Editing a minibinder against an MBL fold metallo-hydrolase

The starting design was an 88-residue minibinder that laid its first two strands and first helix against an MBL fold metallo-hydrolase from Nocardiopsaceae. Every structure and every effect on binding here was computed rather than measured.

Target sequence: MEPQEPPDRELSHGELVDLPDRKLRVVWTPGHSPGHICLHLEDSGRLFTGDHLLPRITPHVGLHPFDGTGRDPLGCFLDSLAQIPELGATEALPAHEHRFTDLEARADEIIAHHEERLDQLSGVLTTEPATLWELATALTWRKAWADMHTFARRIALSETAAHLRLLERRGRAVRGSRRETDANTTLLWTSAAETVAAR

Starting binder: GNWLTLRTRPHDEDEEYALPFPLSDDEDFSEEDKRLVAEELEELIEALIESGDYEVTIEFSSGEKHDFDLRDKDSKEKLKEFLEKIKQ

Here is the predicted structure of the unmutated complex.
């Protein structure tokens, strides 16, 4: 019997879906997508995690032009992951890969991965303004930047932008004035710690 | 609201990306928002086609799925055609 997909838009966080012989609870887990939810089958301790929590793959979280200026998709994703251990579920059923039981450990692993990336990014920021591209090329990736496909580089840039947005929200990065170039205004980034200390 | 998920996997590795795109209004989904989504989706699909080593699945929130193997020239063309339909 396959798990049921939740109805869109009509479900609230914490709502119990009334199904025969089941206790299925909605858990809002925005981040990967703004409307992402998990479903907690409380009577059996199973959590349908969609693309939010996967046993091997770390879900991509990026910042895109359509996200606007007020959104923090990585921050939302990490907050959503942090709530997973509190649910008491014992088995995860993701949309991809395989079922698994170490949900808390996996959530902590993904959180630790992103915190390590945030620290690395914070460490490459200086008082010298840098573009998103310059910052992304200064980070470590699975493949060398020169060996990455065009699409993989775009994904890496999108991920880096999401990390910069979270660093900005944490007060560790500042959007600088744009450098005036021919066709495009390029957003620049500096370290907030160095900028604040100099003032 | 209506969503599209762009799932990609390079043939030479097992790394998979899932990229959500909103397609219609939940809140304040303006014509400008629609244009920004279409532009980003188009740029990513063009980058996938340029790379040429990806399997791509476009999955809608309705459950509708479309698969493309970008090593195949006909699949690249079908994906381009599909993108034009999505932009409408």
């Amino acid at each position: 019997m396959e798990p049921q997909e939740p109805p869109d838009r009509e479900l609230s966080h914490g709502e119990l879906v009334d199904l025969p012989d089941r206790k299925l609870r909605v858990v809002w887990t925005p981040g990967h997508s703004p409307g992402h939810i998990c479903l907690h089958l409380e009577d059996s301790g199973r959590l349908f995690t969609g693309d939010h929590l996967l046993p091997r793959i770390t879900p991509h979280v990026g910042l895109h032009p359509f996200d606007g200026t007020g959104r923090d998709p990585l921050g939302c994703f990490l907050d959503s992951l942090a709530q997973i251990p509190e649910l008491g579920a014992t088995e995860a059923l993701p949309a991809h890969e395989h079922r698994f039981t170490d949900l808390e450990a996996r959530a902590d692993e993904i959180i630790a991965h992103h915190e390590e990336r945030l620290d690395q990014l914070s460490g490459v920021l200086t008082t010298e303004p840098a573009t998103l591209w310059e910052l992304a090329t200064a980070l470590t990736w699975r493949k060398a930047w020169a060996d990455m496909h065009t699409f993989a580089r775009r994904i890496a840039l999108s991920e880096t932008a999401a990390h910069l947005r979270l660093l900005e929200r944490r007060g560790r990065a500042v959007r600088g004035s744009r450098r005036e170039t021919d066709a495009n205004t390029t957003l620049l980034w500096t370290s907030a710690a160095e900028t604040v200390a100099a003032r | 609201g209506n969503w599209l998920t762009l799932r990609t996997r390079p043939h030479d590795e097992d790394e998979e990306y899932a990229l959500p795109f909103p397609l219609s209004d939940d809140e304040d989904f303006s014509e400008e928002d629609k244009r920004l989504v279409a532009e980003e989706l188009e740029e990513l699909i063009e980058a996938l086609i340029e790379s040429g080593d990806y399997e791509v699945t476009i999955e809608f929130s309705s459950g509708e799925k479309h698969d493309f193997d970008l090593r195949d020239k006909d699949s690249k063309e079908k994906l381009k055609e599909f993108l034009e339909k999505i932009k409408q």

The binder's Leu19, Leu44 and Leu48 gathered around target Phe151, while its Phe21, Pro22 and Val37 met target Phe66. Nearby, binder glutamates paired with target Arg142 and Arg154. Each mutant was made from the best design so far, the baseline, and compared with it.

The first mutant combined p.Asp26Ile, p.Glu40Tyr, p.Glu50Thr and p.Tyr54Ala. Glu40 had engaged target His64, Phe66 and Arg154, and Tyr54 had touched target Phe151; the others made little contact. The set was predicted to destabilize the complex severely. No reliable pose emerged, perhaps because a salt bridge and an aromatic contact were removed together.

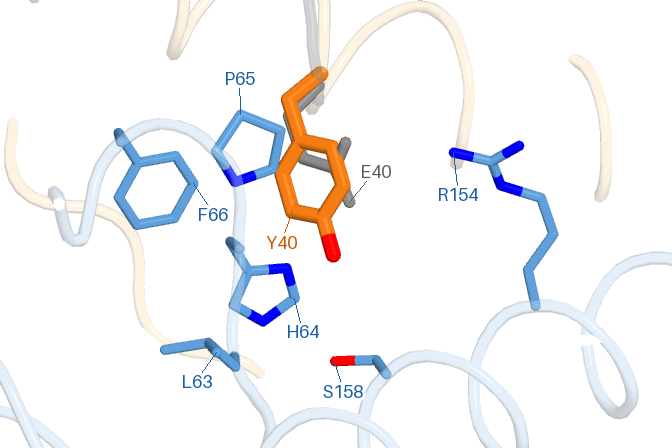
The p.Glu40Tyr edit overlaid on the baseline pose, with the old side chain gray, the new one orange, and target residues including His64, Phe66 and Arg154 blue. Each close-up shows one of several predicted models, with close polar atoms joined by dashes; a bond that most other predictions lack is treated as absent in the text.

Next came p.Glu13Arg, p.Leu48Ser, p.Glu50Arg and p.Ser51Pro, at positions that had met target Arg142, Phe151, Thr150 (faintly) and His149, respectively. Binding was predicted to be greatly impaired, and the binder's placement became uncertain. Arginine may have repelled target Arg142, and proline may have disturbed the helix.

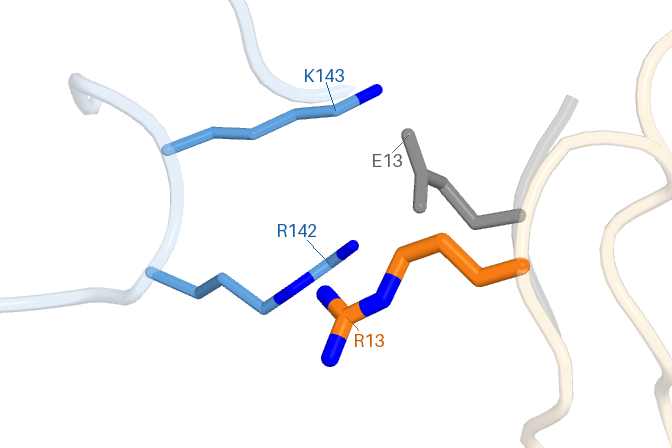
The p.Glu13Arg edit on the baseline pose, beside target Arg142 and Lys143.

The third mutant carried p.Pro22Glu, p.Leu44Met and p.Leu48Asn. Pro22 had rested on target Phe66, and both leucines on target Phe151. This was predicted to be very damaging. No dependable pose remained to inspect, but polar replacements would plausibly suit those rings poorly.

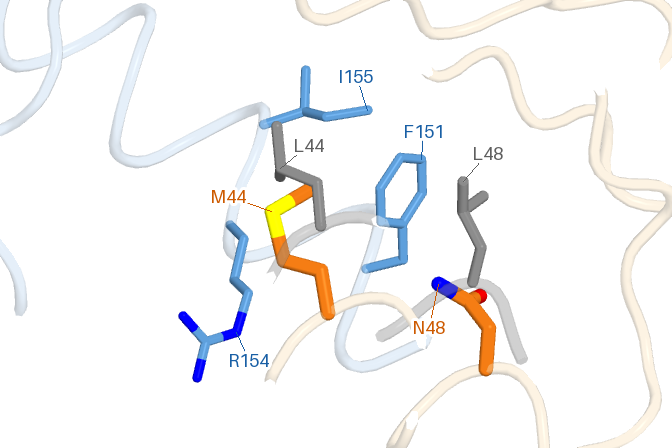
The p.Leu44Met and p.Leu48Asn edits near target Phe151, Arg154 and Ile155.

The fourth joined p.Ala18Val, p.Leu48Ala and p.Asp53Glu. Ala18 had grazed target His32, Asp51 and His60, and Asp53 target His149, while Leu48 lay against target Phe151. Strong destabilization was predicted, with no settled binding mode. Shortening Leu48 was a likely cause, since it alone had made substantial contact.

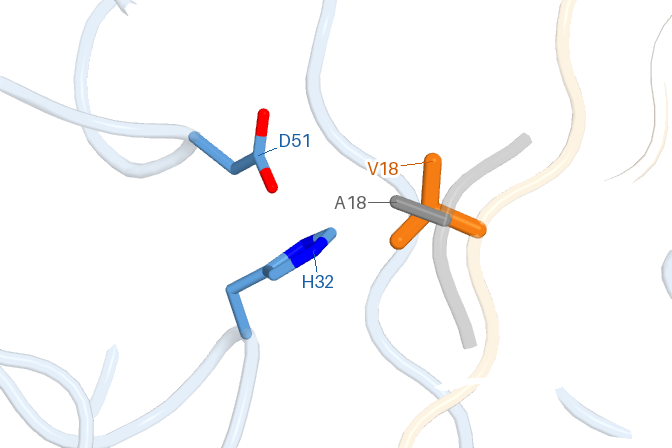
The p.Ala18Val edit beside target His32 and Asp51.

In the fifth, p.Ala18Val returned with p.Asn2Tyr, p.Glu15Phe and p.Asp33Ala. Glu15 had formed a salt bridge with target Arg142; Asn2 and Asp33 had no lasting partner. These edits were predicted to improve binding, and all entered the baseline. Val18 now pressed against target His32 and Asp51, Phe15 lay on target Arg142, and binder Tyr17 reached target Phe151. Added packing probably helped, and valine now looked an unlikely culprit in the previous mutant.

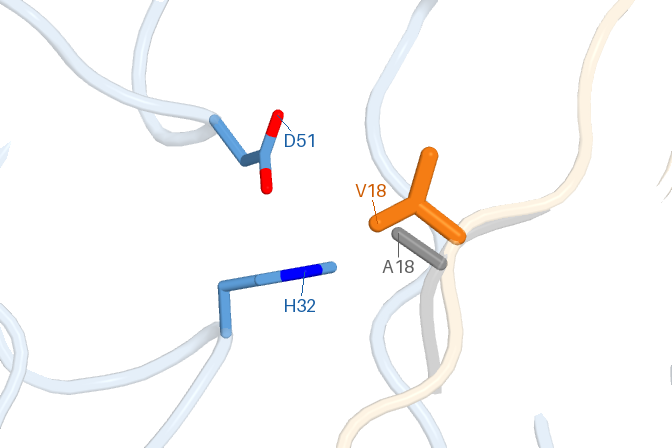
Target His32 and Asp51 around the p.Ala18Val edit.

The sixth mutant brought p.Glu13Leu, p.Ala33Tyr, p.Leu44Val and p.Leu48Ala. Glu13 had paired with target Arg142 and Lys143, Ala33 had brushed target Phe66, and the leucines had covered target Phe151. The prediction was badly impaired binding, without a trustworthy pose. Lost charge pairing and shorter helix side chains could both have contributed.

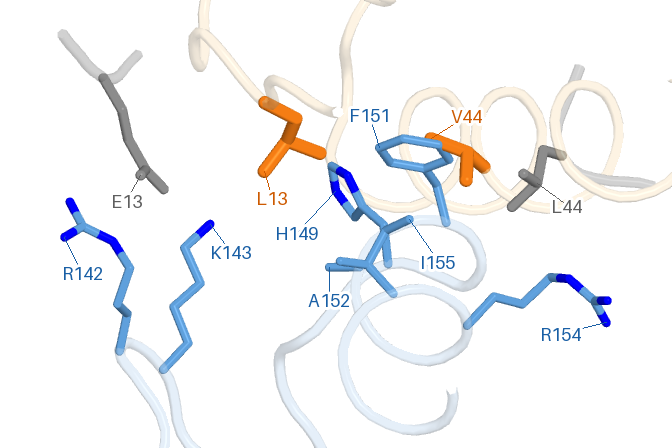
The p.Glu13Leu and p.Leu44Val edits on the baseline pose, near target Arg142, Lys143, Phe151 and Arg154.

Then came p.Phe15Tyr, p.Phe29Tyr, p.Val37Ala and p.Ser51Glu. Phe29 had lacked a steady contact, while Phe15, Val37 and Ser51 had touched target Arg142, Phe66 and His149, respectively. The combination was predicted to stabilize the complex and became the baseline. Those contacts survived, Tyr29 reached target Phe66 and Arg71, and binder Ala33 settled onto Phe66 as binder Glu40 left it. Better coverage of that ring may explain the gain.

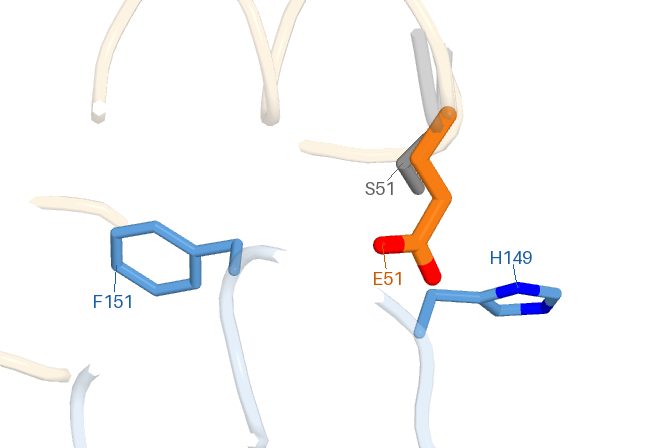
The p.Ser51Glu edit with target His149 and Phe151.

The eighth mutant paired p.Tyr15Arg with p.Glu40Lys. Tyr15 had leaned on target Arg142, and Glu40 had hydrogen-bonded to target His64. The pair was predicted to be damaging and was dropped. Arg15 found a salt bridge with target Glu159, but Lys40 lost the histidine bond and lay on target Phe66, close to Arg154. Binder Asp14 also approached target Glu97, so repulsion may have outweighed the new pairing.

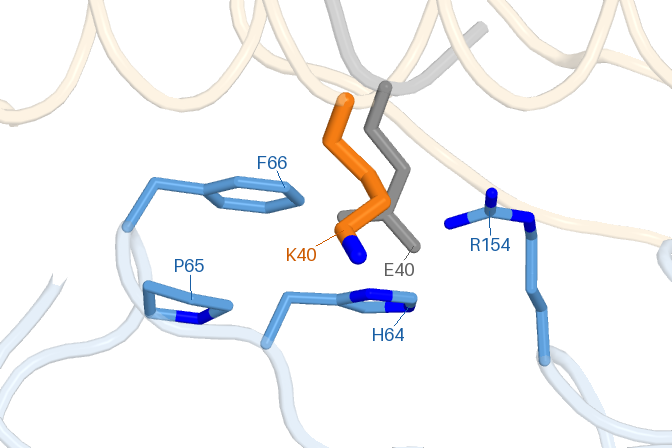
The p.Glu40Lys edit among target His64, Pro65, Phe66 and Arg154.

The ninth carried p.Val18Ile, p.Tyr29Lys, p.Ala33Ser and p.Glu51Pro. Val18 had touched target His32, Tyr29 and Ala33 target Phe66, and Glu51 target His149. The complex was predicted to be far less stable. Ile18 made a backbone hydrogen bond to target His32, and Ser33 bonded to the backbone of target Phe66, but Lys29 scarcely reached that residue. Losing the tyrosine ring, or putting proline in the helix, probably cost more than those bonds returned.

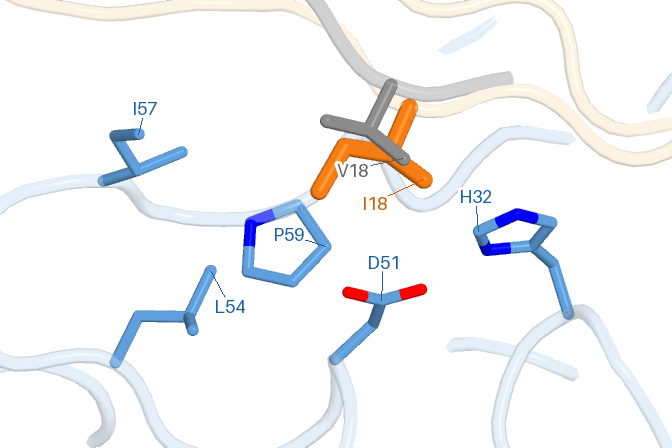
The p.Val18Ile edit near target His32, Asp51 and Ile57.

The tenth combined p.Asp28Phe and p.Ala47Ile. Asp28 had bonded through its backbone to target Arg71, and Ala47 had sat against target Thr150 and Phe151. Predicted to be advantageous, the pair was carried forward. Phe28 kept the backbone bond and spread over target Trp28, Pro34 and Gly35. Ile47 kept its partners, while binder Glu51 gained hydrogen bonds to their backbone. Either larger hydrophobic side chain may have filled unused space.

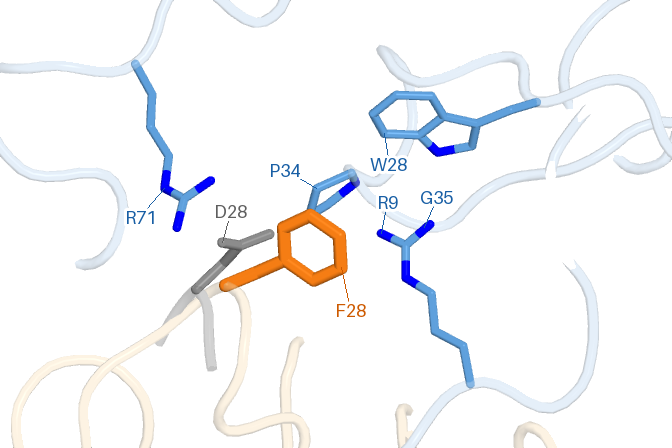
The p.Asp28Phe edit beside target Trp28, Pro34, Gly35 and Arg71.

The next mutant held p.Asp14Gln, p.Tyr17Thr, p.Glu27Pro and p.Glu51Met. Asp14 had paired with target Arg56, Tyr17 had covered target Phe151, Ala152 and Ile155, and Glu51 had made those backbone bonds; Glu27 had no regular partner. Binding was predicted to be sharply impaired. The binder shifted, the salt bridge and backbone bonds vanished, and Thr17 retained only target Ile155. Methionine cannot replace a carboxylate's hydrogen bonding, which was probably part of the cost.

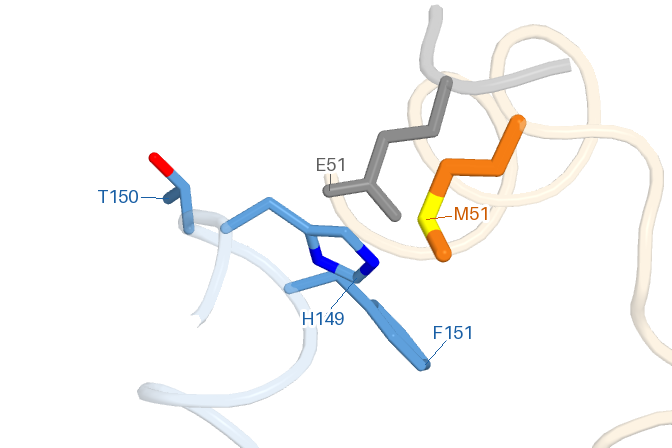
The p.Glu51Met edit with target His149, Thr150 and Phe151.

The twelfth introduced p.Arg7Lys, p.Glu16Leu and p.Ala37Ile. Arg7 had formed a salt bridge with target Asp51 and, like Glu16, a hydrogen bond with target His96; Ala37 had touched target Phe66. This mutant was predicted to destabilize the complex. Lys7 held the histidine but lost the aspartate, possibly for lack of reach, and Leu16 merely grazed target Ile57. Ile37 stayed on target Phe66 while binder Phe21 came away, suggesting crowding.

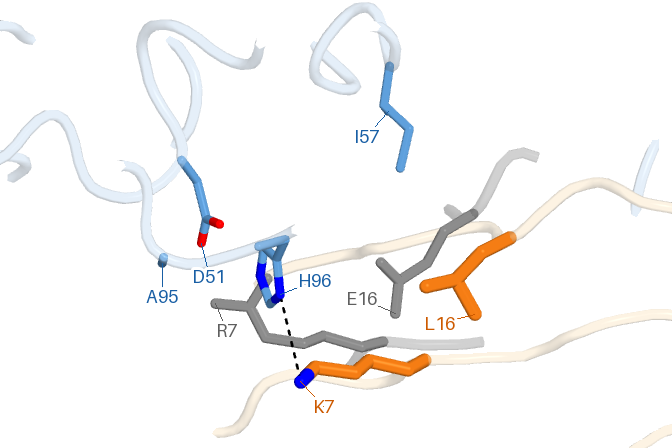
The p.Arg7Lys and p.Glu16Leu edits near target Asp51, Ile57 and His96.

Another mutant combined p.Gly1Gln, p.Thr8Val and p.Glu13Asp. Gly1 had no steady partner, Thr8 had touched target Phe151, and Glu13 had paired with target Arg142 and Lys143. Improved binding was predicted, making this the baseline. Gln1 remained free, Val8 stayed on target Phe151, and Asp13 kept only target Arg142. The contacts did not explain the gain, though valine may suit an aromatic neighbor better than threonine does.

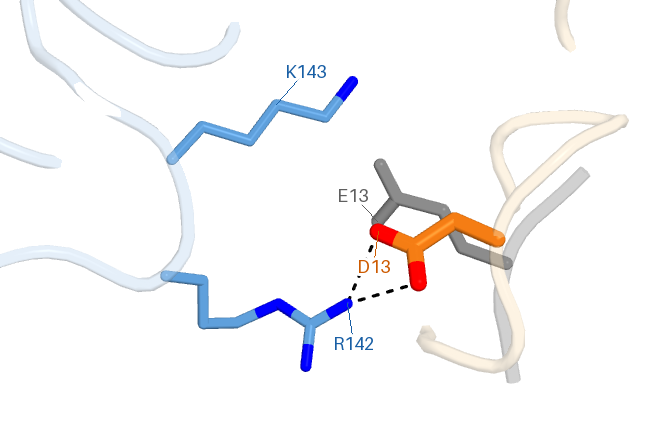
The p.Glu13Asp edit beside target Arg142 and Lys143.

The fourteenth carried p.Asp14Lys, p.Tyr15Trp and p.Phe21Asp, replacing residues that had engaged target Arg56, Arg142 and Phe66, respectively. It was predicted to be highly damaging, and the binder could not be placed with confidence. A lysine facing arginine and an aspartate facing a hydrophobic ring were both plausible causes.

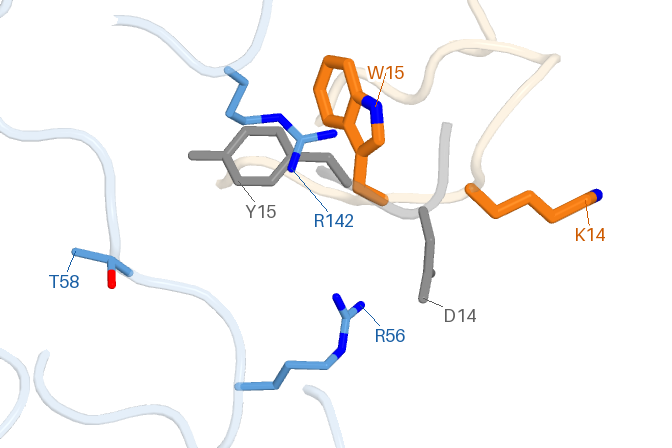
The p.Tyr15Trp and p.Asp14Lys edits on the baseline pose, with target Arg56, Thr58 and Arg142.

The fifteenth paired p.Phe28Trp with p.Leu48Phe. Phe28 had lain over target Pro34 and Gly35, and Leu48 against target Phe151. Together they were predicted to impair binding. Trp28 extended its contacts to target Trp28 and Gln4 through Pro7. However, although Phe48 still touched target Phe151, binder Ile47 lost that ring and binder Glu51 lost target Thr150. The bulkier Phe48 may have displaced its helix neighbors.

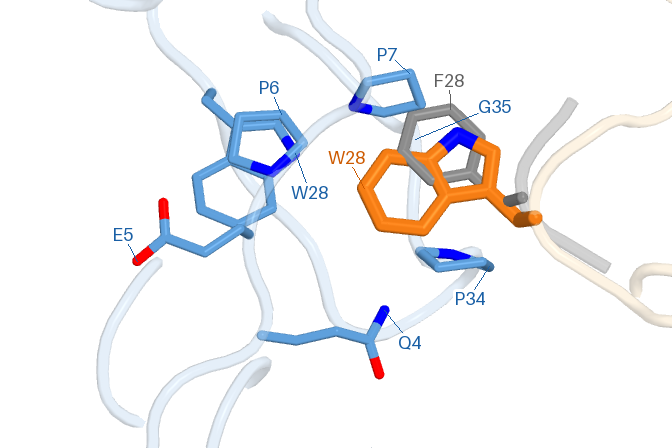
The p.Phe28Trp edit with target Gln4 through Pro7, Trp28, Pro34 and Gly35.

The best design was therefore the thirteenth mutant, which built on the fifth, seventh and tenth. It had a confidently modelled interface and was predicted to bind far better than the start.

Final binder: QYWLTLRVRPHDDDYEYVLPFPLSDDEFYSEEAKRLAAEELEELIEILIEEGDYEVTIEFSSGEKHDFDLRDKDSKEKLKEFLEKIKQ

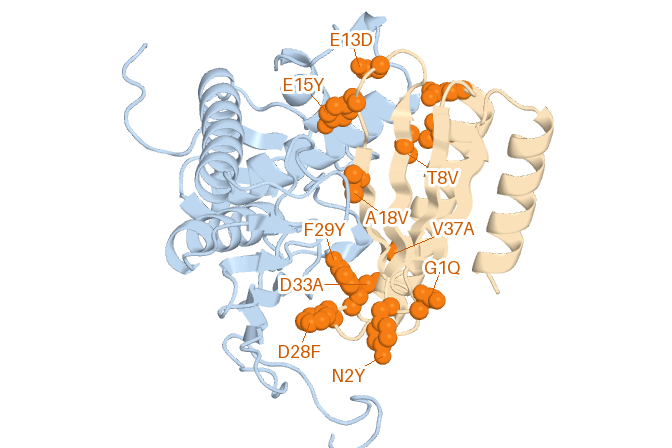
The whole final complex, with the target pale blue, the binder pale orange, and side chains that differ from the start as orange spheres.

Because edits always came in groups, the lessons for single positions remained inferences. The predictions favored hydrophobic cover for two target rings. Phe151 took binder Val8, Tyr17, Leu19, Leu44, Ile47, Leu48 and Tyr54, while Phe66 took binder Phe21, Pro22, Tyr29, Leu36 and small alanines at 33 and 37. Binder Val18 and Phe28 extended the packing to target His32 and Pro34.

Around those patches, the predictions favored matched polar partners: binder Arg7 for target Asp51, acids at binder positions 13 and 14 for target Arg142 and Arg56, binder Glu40 for target His64, and binder Glu51 for the backbone of target Thr150 and Phe151. They disfavored mutants that reversed the charge at binder positions 13, 14 or 40, put proline at 51, or swapped ring-covering residues for polar ones. Binder Leu48 looked especially worth keeping, since every mutant that made it smaller, more polar or bulkier was predicted to bind worse.